User: Which surface of this target, a transcriptional repressor, does my 87-residue minibinder cover?

Target: METTAGPHAEPDWPTQLRAHALRVTRPRTQVLGAVREHPHASADEVHRAVRVGLPEISLQSVYVVLADLERHGLIRRIDVPASPARYETRTGDNHHHAQCVRCHRIVDVDCVVGSAPCLAPGSATGMTVLSADVLFRVICADCRENGPDSTTRAPLHVSTKE

Starting binder: SPEYLSAQATIRAGDPVFIVEMPFSESEEELMRLFVRAVERLRSGELTLEEFFEEMRRIARRFGMEEGPPEEFERNGRRYRVLRFRR

Predicted starting complex, target first:
Amino acid sequence: METTAGPHAEPDWPTQLRAHALRVTRPRTQVLGAVREHPHASADEVHRAVRVGLPEISLQSVYVVLADLERHGLIRRIDVPASPARYETRTGDNHHHAQCVRCHRIVDVDCVVGSAPCLAPGSATGMTVLSADVLFRVICADCRENGPDSTTRAPLHVSTKE
Amino acid sequence: SPEYLSAQATIRAGDPVFIVEMPFSESEEELMRLFVRAVERLRSGELTLEEFFEEMRRIARRFGMEEGPPEEFERNGRRYRVLRFRR
Repeated sequence: METTAGPHAEPDWPTQLRAHALRVTRPRTQVLGAVREHPHASADEVHRAVRVGLPEISLQSVYVVLADLERHGLIRRIDVPASPARYETRTGDNHHHAQCVRCHRIVDVDCVVGSAPCLAPGSATGMTVLSADVLFRVICADCRENGPDSTTRAPLHVSTKE
Repeated sequence: SPEYLSAQATIRAGDPVFIVEMPFSESEEELMRLFVRAVERLRSGELTLEEFFEEMRRIARRFGMEEGPPEEFERNGRRYRVLRFRR
């Protein structure tokens, strides 16, 4: 019935790379696949995943590929204080993130405004904002249950509604 | 390991990248809403970047915070300017 078109089908990475003005290379397709399969992965985690198909790829090469993919809009980088950056293929909206300060797990936080994208074109003052992202640092429910300081009740799910 | 909570906004508008950070406590849901709302007003173009920084200072003052000294650093060839608030 739905044997040929499932919701878990991997994107056509060659087509996506060309649409974003990048040559198709195996390292680029392998890195894209790894980031898609492991949302919010660090470069080290991406490197480990990619080595399954490219055993000789260096971590340096992975960083170069990630930088190119980000520059060309195929992945998004999440800056985490005092921690390696994380990466995701979800780029079509301007969602936010929350990170647990205990286990370091990251979750997506959707925008408060019902329209996506959250960005507006241009600025009247001569500086154009290309992106603006929020990272909340919280304690997730799992860590609250297992932590010695049970009085710390920051929700992992952060409401942005007014 | 520290168990503090914070909200960080990263704004890309060319060079440098701007970072705004405020601490918060679990009971400060209004602070969190105002912080995110200011970022979304910046995204929508309702606020210019200059107006956004003034709004962040206004929010910080309302919640008893002080603006820290200007911070700048460079990482992987990209300059960052940090506006950090503290109590």

Model: It covers an exposed strand and the neighboring loops. The binder's first strand pairs, backbone to backbone, with the target strand from L130 to R137, and its first helix lies over target A132, V134 and F136. It also reaches the target loop carrying D79 and P81. All structures and binding outcomes here are computed predictions from a model of the interface, not measurements.

User: What does S6A/R75Q do?

Model: This design ranks higher than the start and becomes the running best. Binder A6 keeps the backbone hydrogen bond to target R137 and now also rests against that residue. Binder R75 only grazes target S83, whereas Q75 lies against target A82 and hydrogen bonds to its backbone. The pose also shifts, drawing the binder's first residues against the target, and neither edit can take sole credit.

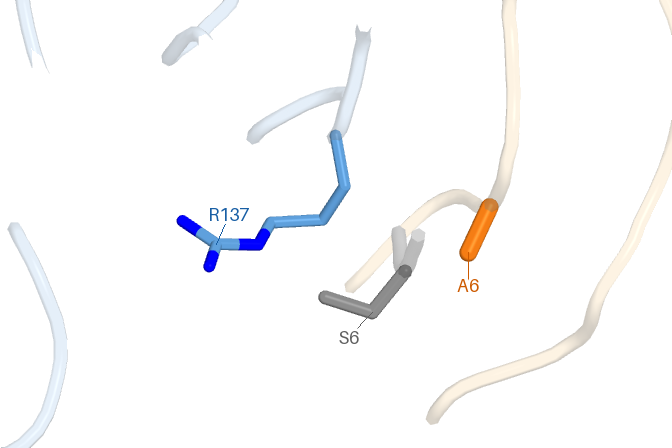
S6A beside target R137, with the old side chain gray, the new one orange and target residues blue. These views use one predicted model apiece and draw its polar contacts as dashes; the text counts only contacts that most of the models share.

User: And Q8L/Y80W on top of that?

Model: It ranks about level, so the running best stays. Binder L8 adds nonpolar contact with target P81 and R137, but W80 gives up the tyrosine's hydrogen bond to the target A82 backbone. A gain and a loss may cancel.

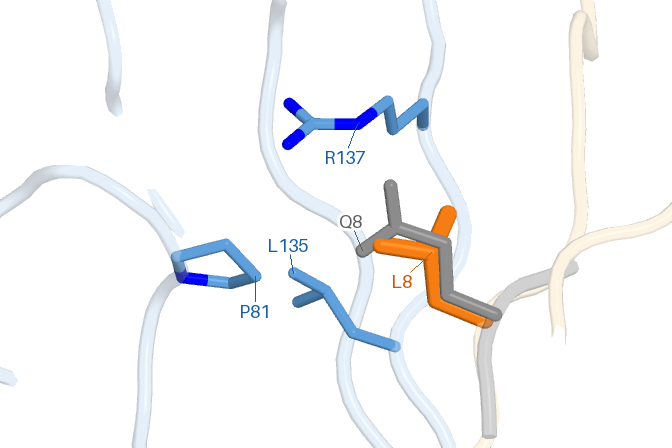
Q8L with target P81, L135 and R137.

User: How about T10I/R43K/N76E/Y80W?

Model: The calculation favors it, and all four edits carry forward. Binder I10 extends threonine's contact with target P81 to D79 and L135, while W80 moves from target A82 to P81. Binder K43 loses arginine's hydrogen bond to the target A132 backbone, and position 76 has no stable partner before or after. Fuller nonpolar cover around the proline is a plausible reason, though no edit is isolated.

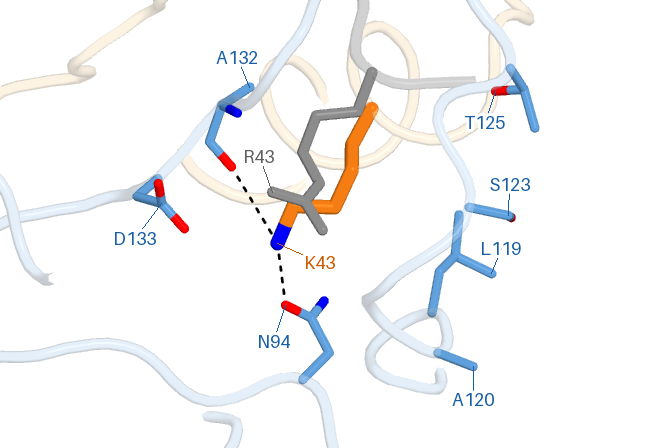
R43K near target N94, L119, A132 and D133.

User: What happens with P2L/Q8L/E40M/F73Y?

Model: The ranking is essentially unchanged, and the edits are dropped. Binder L2 adds target C140, and L8 trades a hydrogen bond to target R137 for contact with P81 and L135. Binder M40 exchanges a hydrogen bond to target N94 for contact with H96 and C118, while Y73 bonds to the target A82 backbone. These exchanges may roughly balance.

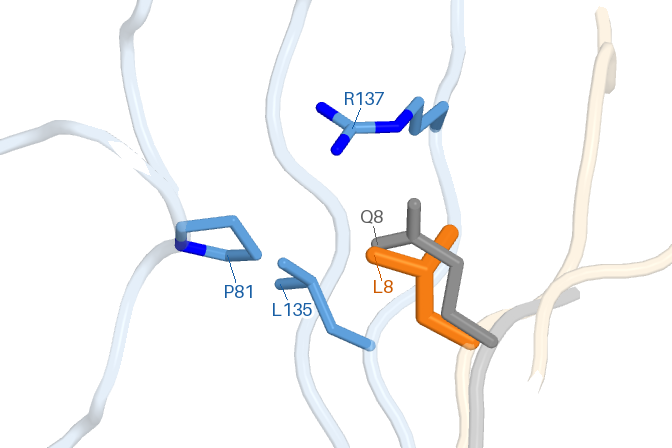
Q8L alongside target P81, L135 and R137.

User: What about Y4D/A13Y/Q75M?

Model: It is inferior by the score and is set aside. Binder D4 loses the aromatic ring's contact with target F136 and V138, and M75 cannot replace glutamine's hydrogen bonds to the backbone of target A82 and S83. Binder Y13 settles against target T128 and V129, apparently too little compensation.

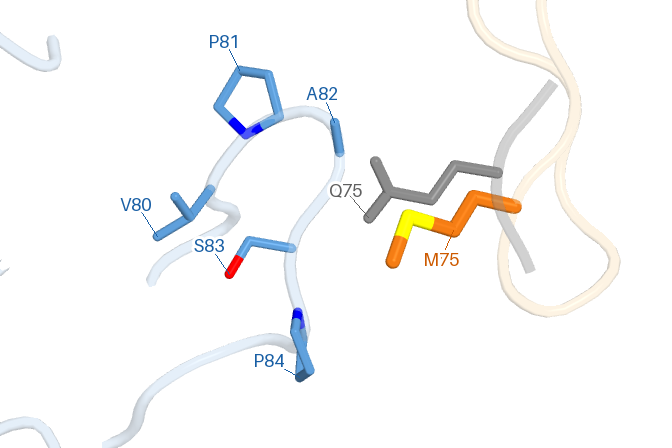
Q75M beside the target loop from V80 to P84.

User: How does P2K/A13L/R78D fare?

Model: By the model it is more likely to bind, making it the running best. Binder K2 keeps target V138 and adds C140, while L13 sits against target V129, which alanine only skims. Binder D78 loses arginine's salt bridge to target D79, but the edit also removes a positive charge near target R77, which now pairs with binder E76. Closer packing and relieved repulsion could both contribute.

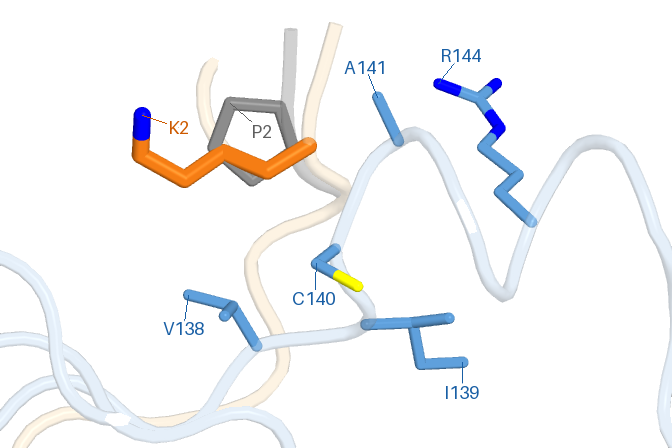
P2K with target V138, C140 and R144.

User: What comes of Q8E/I10T/E40M/F73Y?

Model: This design ranks lower and is not kept. Binder E8 gains a salt bridge to target R137, M40 moves from target C118 to H96, and Y73 swaps contact with target P81 for a hydrogen bond to A82. Binder T10 loses target P81 and L135. Since E40M and F73Y also appear in a design that ranks level, suspicion falls on Q8E and I10T, particularly the lost nonpolar contact.

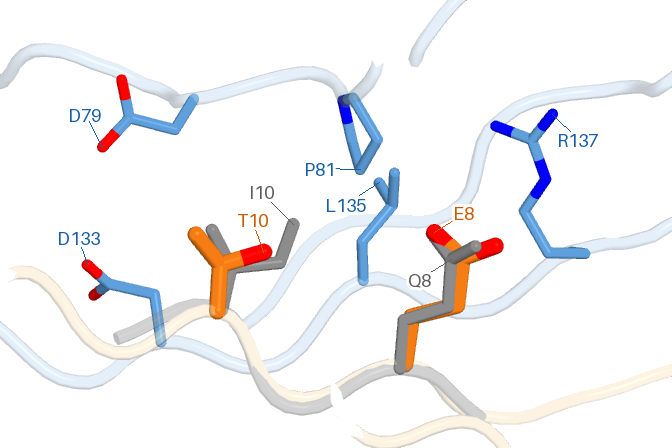
I10T and Q8E with target D79, P81, L135 and R137.

User: And Y4H/A6W/I10V/V39Y?

Model: The calculation strongly disfavors it against the running best. Binder H4 lets go of target F136 and V138, and the shorter V10 no longer reaches target L135. Binder W6 keeps alanine's contacts, and Y39 adds hydrogen bonds to the backbone of target A132 and D133. The pose shifts and binder E3 unpairs from target I139, perhaps because the added bulk displaces the strand.

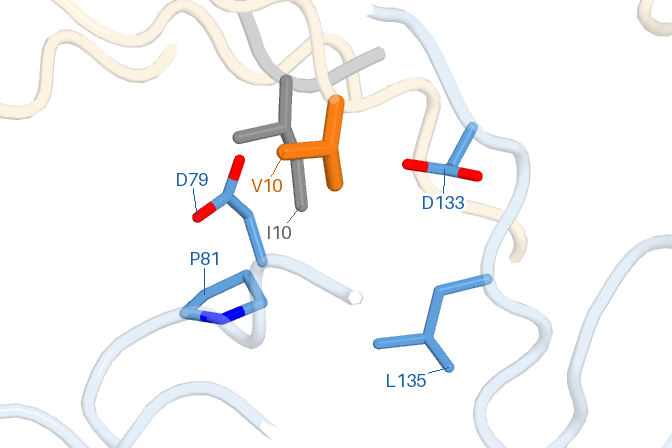
I10V among target D79, P81, D133 and L135.

User: Where does L49Q/E76D land?

Model: It is about even by the score, so neither edit is retained. Binder Q49 loses leucine's contact with target M127, and the shorter D76 loses the salt bridge to target R77. Both contacts seem dispensable, although a new one between binder I11 and target A132 may offset them.

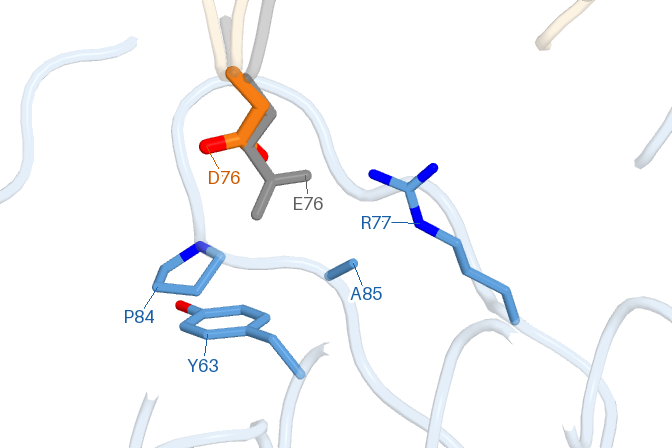
E76D near target Y63, R77, P84 and A85.

User: What is the result of E3N/A7E/F73I?

Model: It is less likely to bind than the running best, by the model. Binder N3 keeps its backbone pairing with target I139 but loses the salt bridge to R144, and I73 loses the ring's contact with target P81. Binder E7 still meets target F136, now placing a charge against a nonpolar ring. Any of these could be costly.

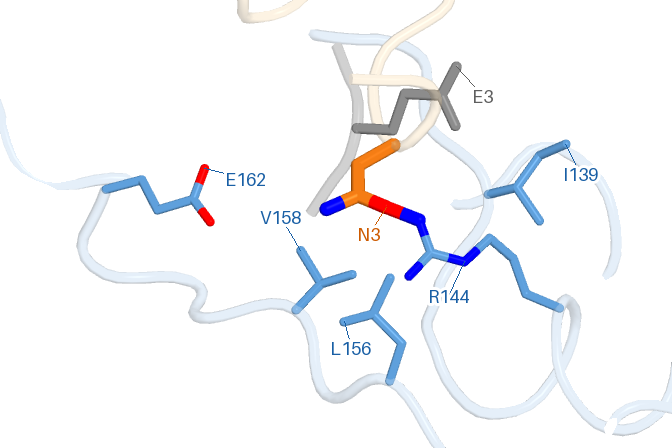
E3N with target I139 and R144.

User: How about L5Y/Q8K?

Model: That ranks lower, and the running best stands. Binder L5 nestles among target V101, R137, V138 and I139; tyrosine retains only V138 of these, while adding a hydrogen bond to R144. Binder K8 brings a positive charge close to target R137. Backbone pairing also frays toward the binder's N-terminus, so poor fit and repulsion are both plausible.

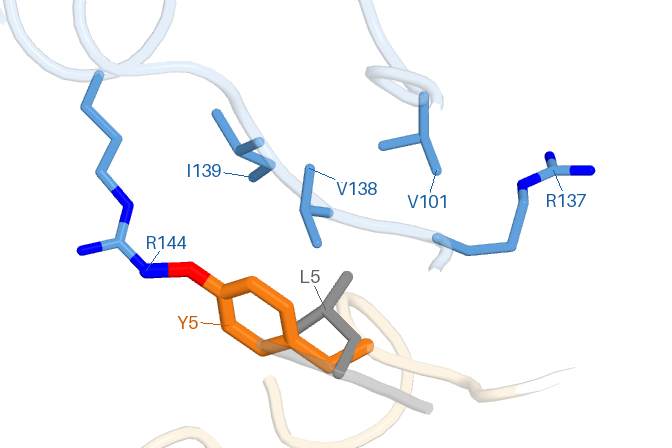
L5Y among target V101, R137, V138, I139 and R144.

User: What does Q8W/Q75N do?

Model: It is disfavored by the calculation and left behind. Binder W8 adds contact with target P81 and L135, but N75 loses the hydrogen bonds to the backbone of target V80, A82 and S83. Asparagine carries the same amide as glutamine on a chain one carbon shorter, which suggests that reach matters.

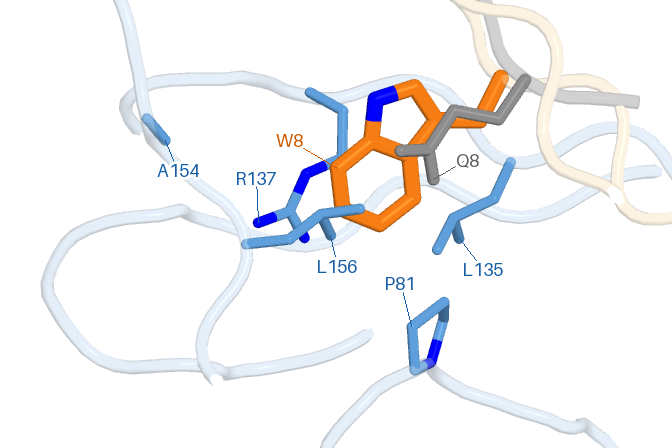
Q8W beside target P81, L135 and R137.

User: And I10T/Q75R?

Model: This one ranks far lower than the running best. Binder T10 keeps its backbone bond to target D133 but loses P81 and L135. Binder R75 bonds only to the backbone of target V80, releasing A82 and S83. Both edits thin the contacts with the same target loop, which may explain the size of the drop.

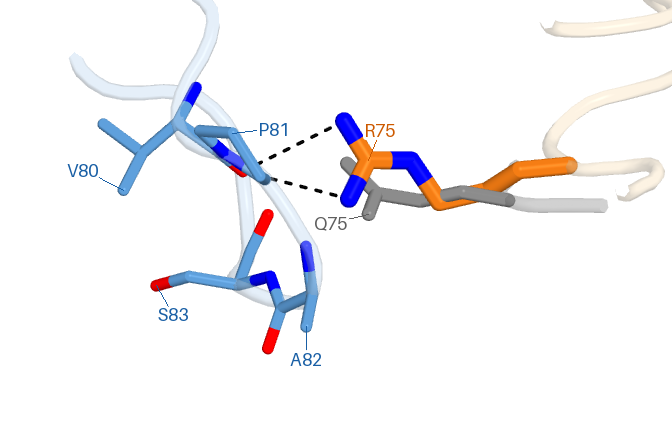
Q75R with target V80, P81, A82 and S83.

User: Where does Y4I/Q8I/F35Y/K43V land?

Model: It is inferior to the running best by the score. Binder I4 loses tyrosine's hold on target F136 and V138, and Y35 only brushes target V134, where phenylalanine sits snugly. Binder I8 adds target P81 and L135, but I10 loses that same leucine. Binder V43 removes a positive charge near target R76. The lost aromatic packing may outweigh the gains.

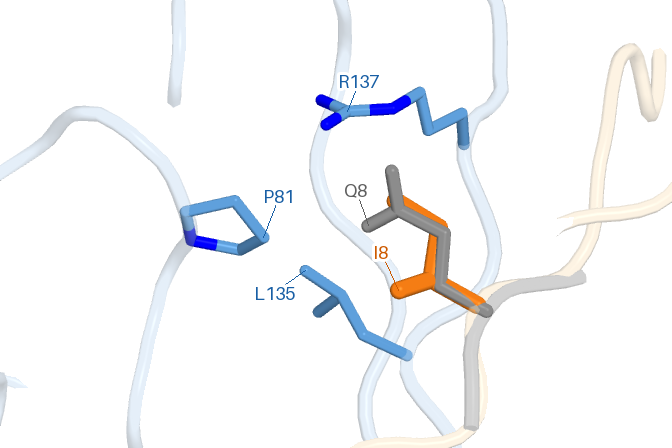
Q8I with target P81, L135 and R137.

User: What happens with A6D/I10K/E40M?

Model: The model rates it much less likely to bind, so it is discarded. Binder D6 gains a salt bridge to target R137, K10 gains one to target D79, and M40 adds target H96. However, isoleucine's nonpolar contacts vanish, and binder R12 loses its own bridge to target D79. The new charge pairs appear to be poor substitutes.

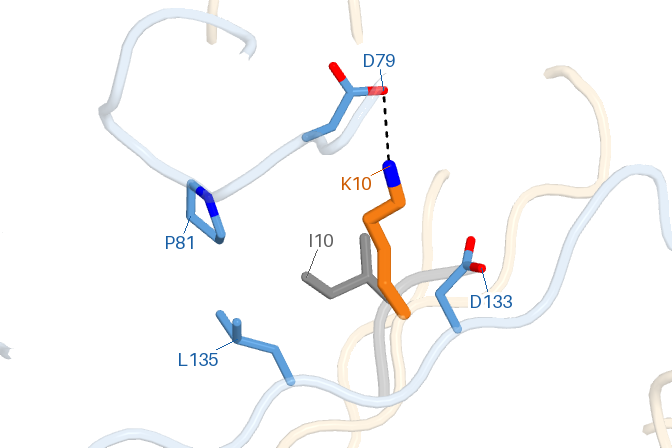
I10K among target D79, P81, D133 and L135.

User: How does A9D/I10E/M32E fare?

Model: It ranks far below the running best, and the model finds no reliable placement for it, so its contacts are unknown. In the running best, binder A9 skims target D133, I10 covers target D79, P81 and L135, and M32 rests on target F136. The new acids could repel the two target aspartates and would put charge against nonpolar surfaces.

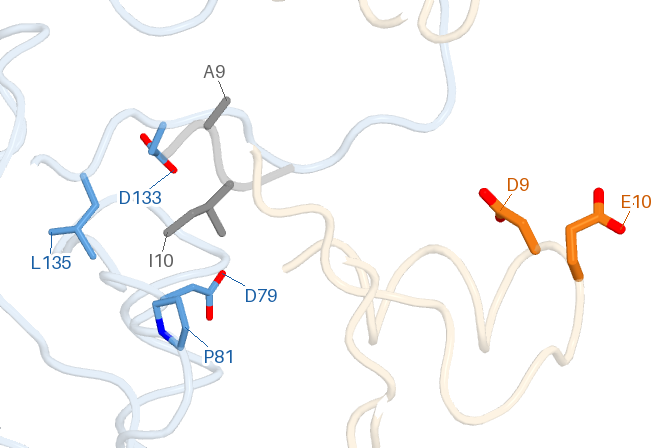
I10E and A9D laid onto the earlier design's pose, with target D79, P81, D133 and L135.

User: What about Y4I/I10T/Q75R?

Model: The calculation heavily disfavors it, and nothing carries forward. Binder I4 slips off target F136 and V138, T10 retains only its backbone bond to target D133, and R75 makes none of glutamine's hydrogen bonds to the target loop. Loosening the strand and loop contacts together probably accounts for the fall.

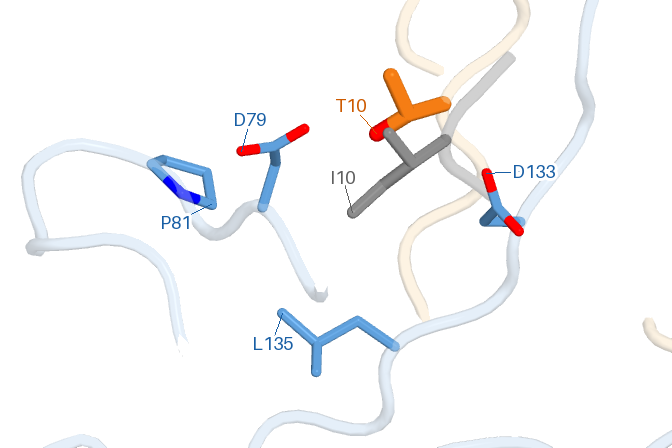
I10T beside target D79, P81, D133 and L135.

User: What does A7S/A9M/L42A/L49A do?

Model: It is far inferior by the score and is dropped. Binder S7 still meets target F136, A49 still meets target M127, and positions 9 and 42 remain at the fringe of the interface. Binder K2 loses target V138 and L5 loses its packing against target R137, but these changes hardly explain so large a drop. Trimming two helix leucines might weaken the binder's own fold.

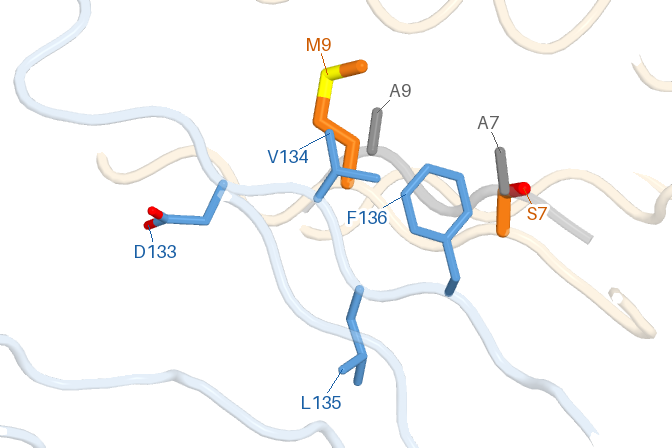
A7S and A9M along target D133, V134, L135 and F136.

User: Which design is best overall, and what does this target want from a binder?

Model: The best combines S6A/R75Q, T10I/R43K/N76E/Y80W and P2K/A13L/R78D. It ranks far higher than the start, with a confidently predicted interface.

Final binder: SKEYLAAQAIIRLGDPVFIVEMPFSESEEELMRLFVRAVERLKSGELTLEEFFEEMRRIARRFGMEEGPPEEFEQEGDRWRVLRFRR

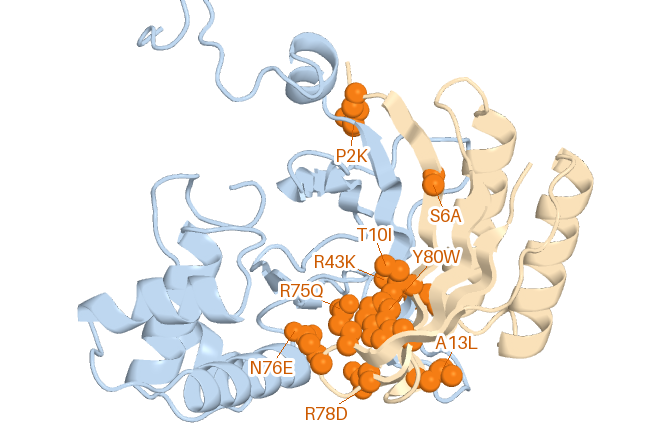
The final complex, with the target pale blue, the binder pale orange and side chains that differ from the start as orange spheres.

The predictions favor a binder strand paired along target L130 to I139, with well-fitted nonpolar side chains: isoleucine at binder position 10 against target P81 and L135, tyrosine at 4 over target F136 and V138, and leucine at 5 beside target V101 and I139. Binder E3 and R12 flank this stretch with salt bridges to target R144 and D79, while binder M32, F35 and V39 cover target V134 and F136.

At the target loop from V80 to S83, the predictions favor glutamine at binder position 75, whose amide reaches the backbone, with aromatic binder F73 and W80 against target P81. They disfavor designs with smaller, polar or charged residues at binder position 10, or with replacements for binder Y4 or Q75. Extra contacts at position 8 bring no evident gain, and new salt bridges do not appear to repay lost packing. Because every design changes several residues, each of these preferences remains an inference.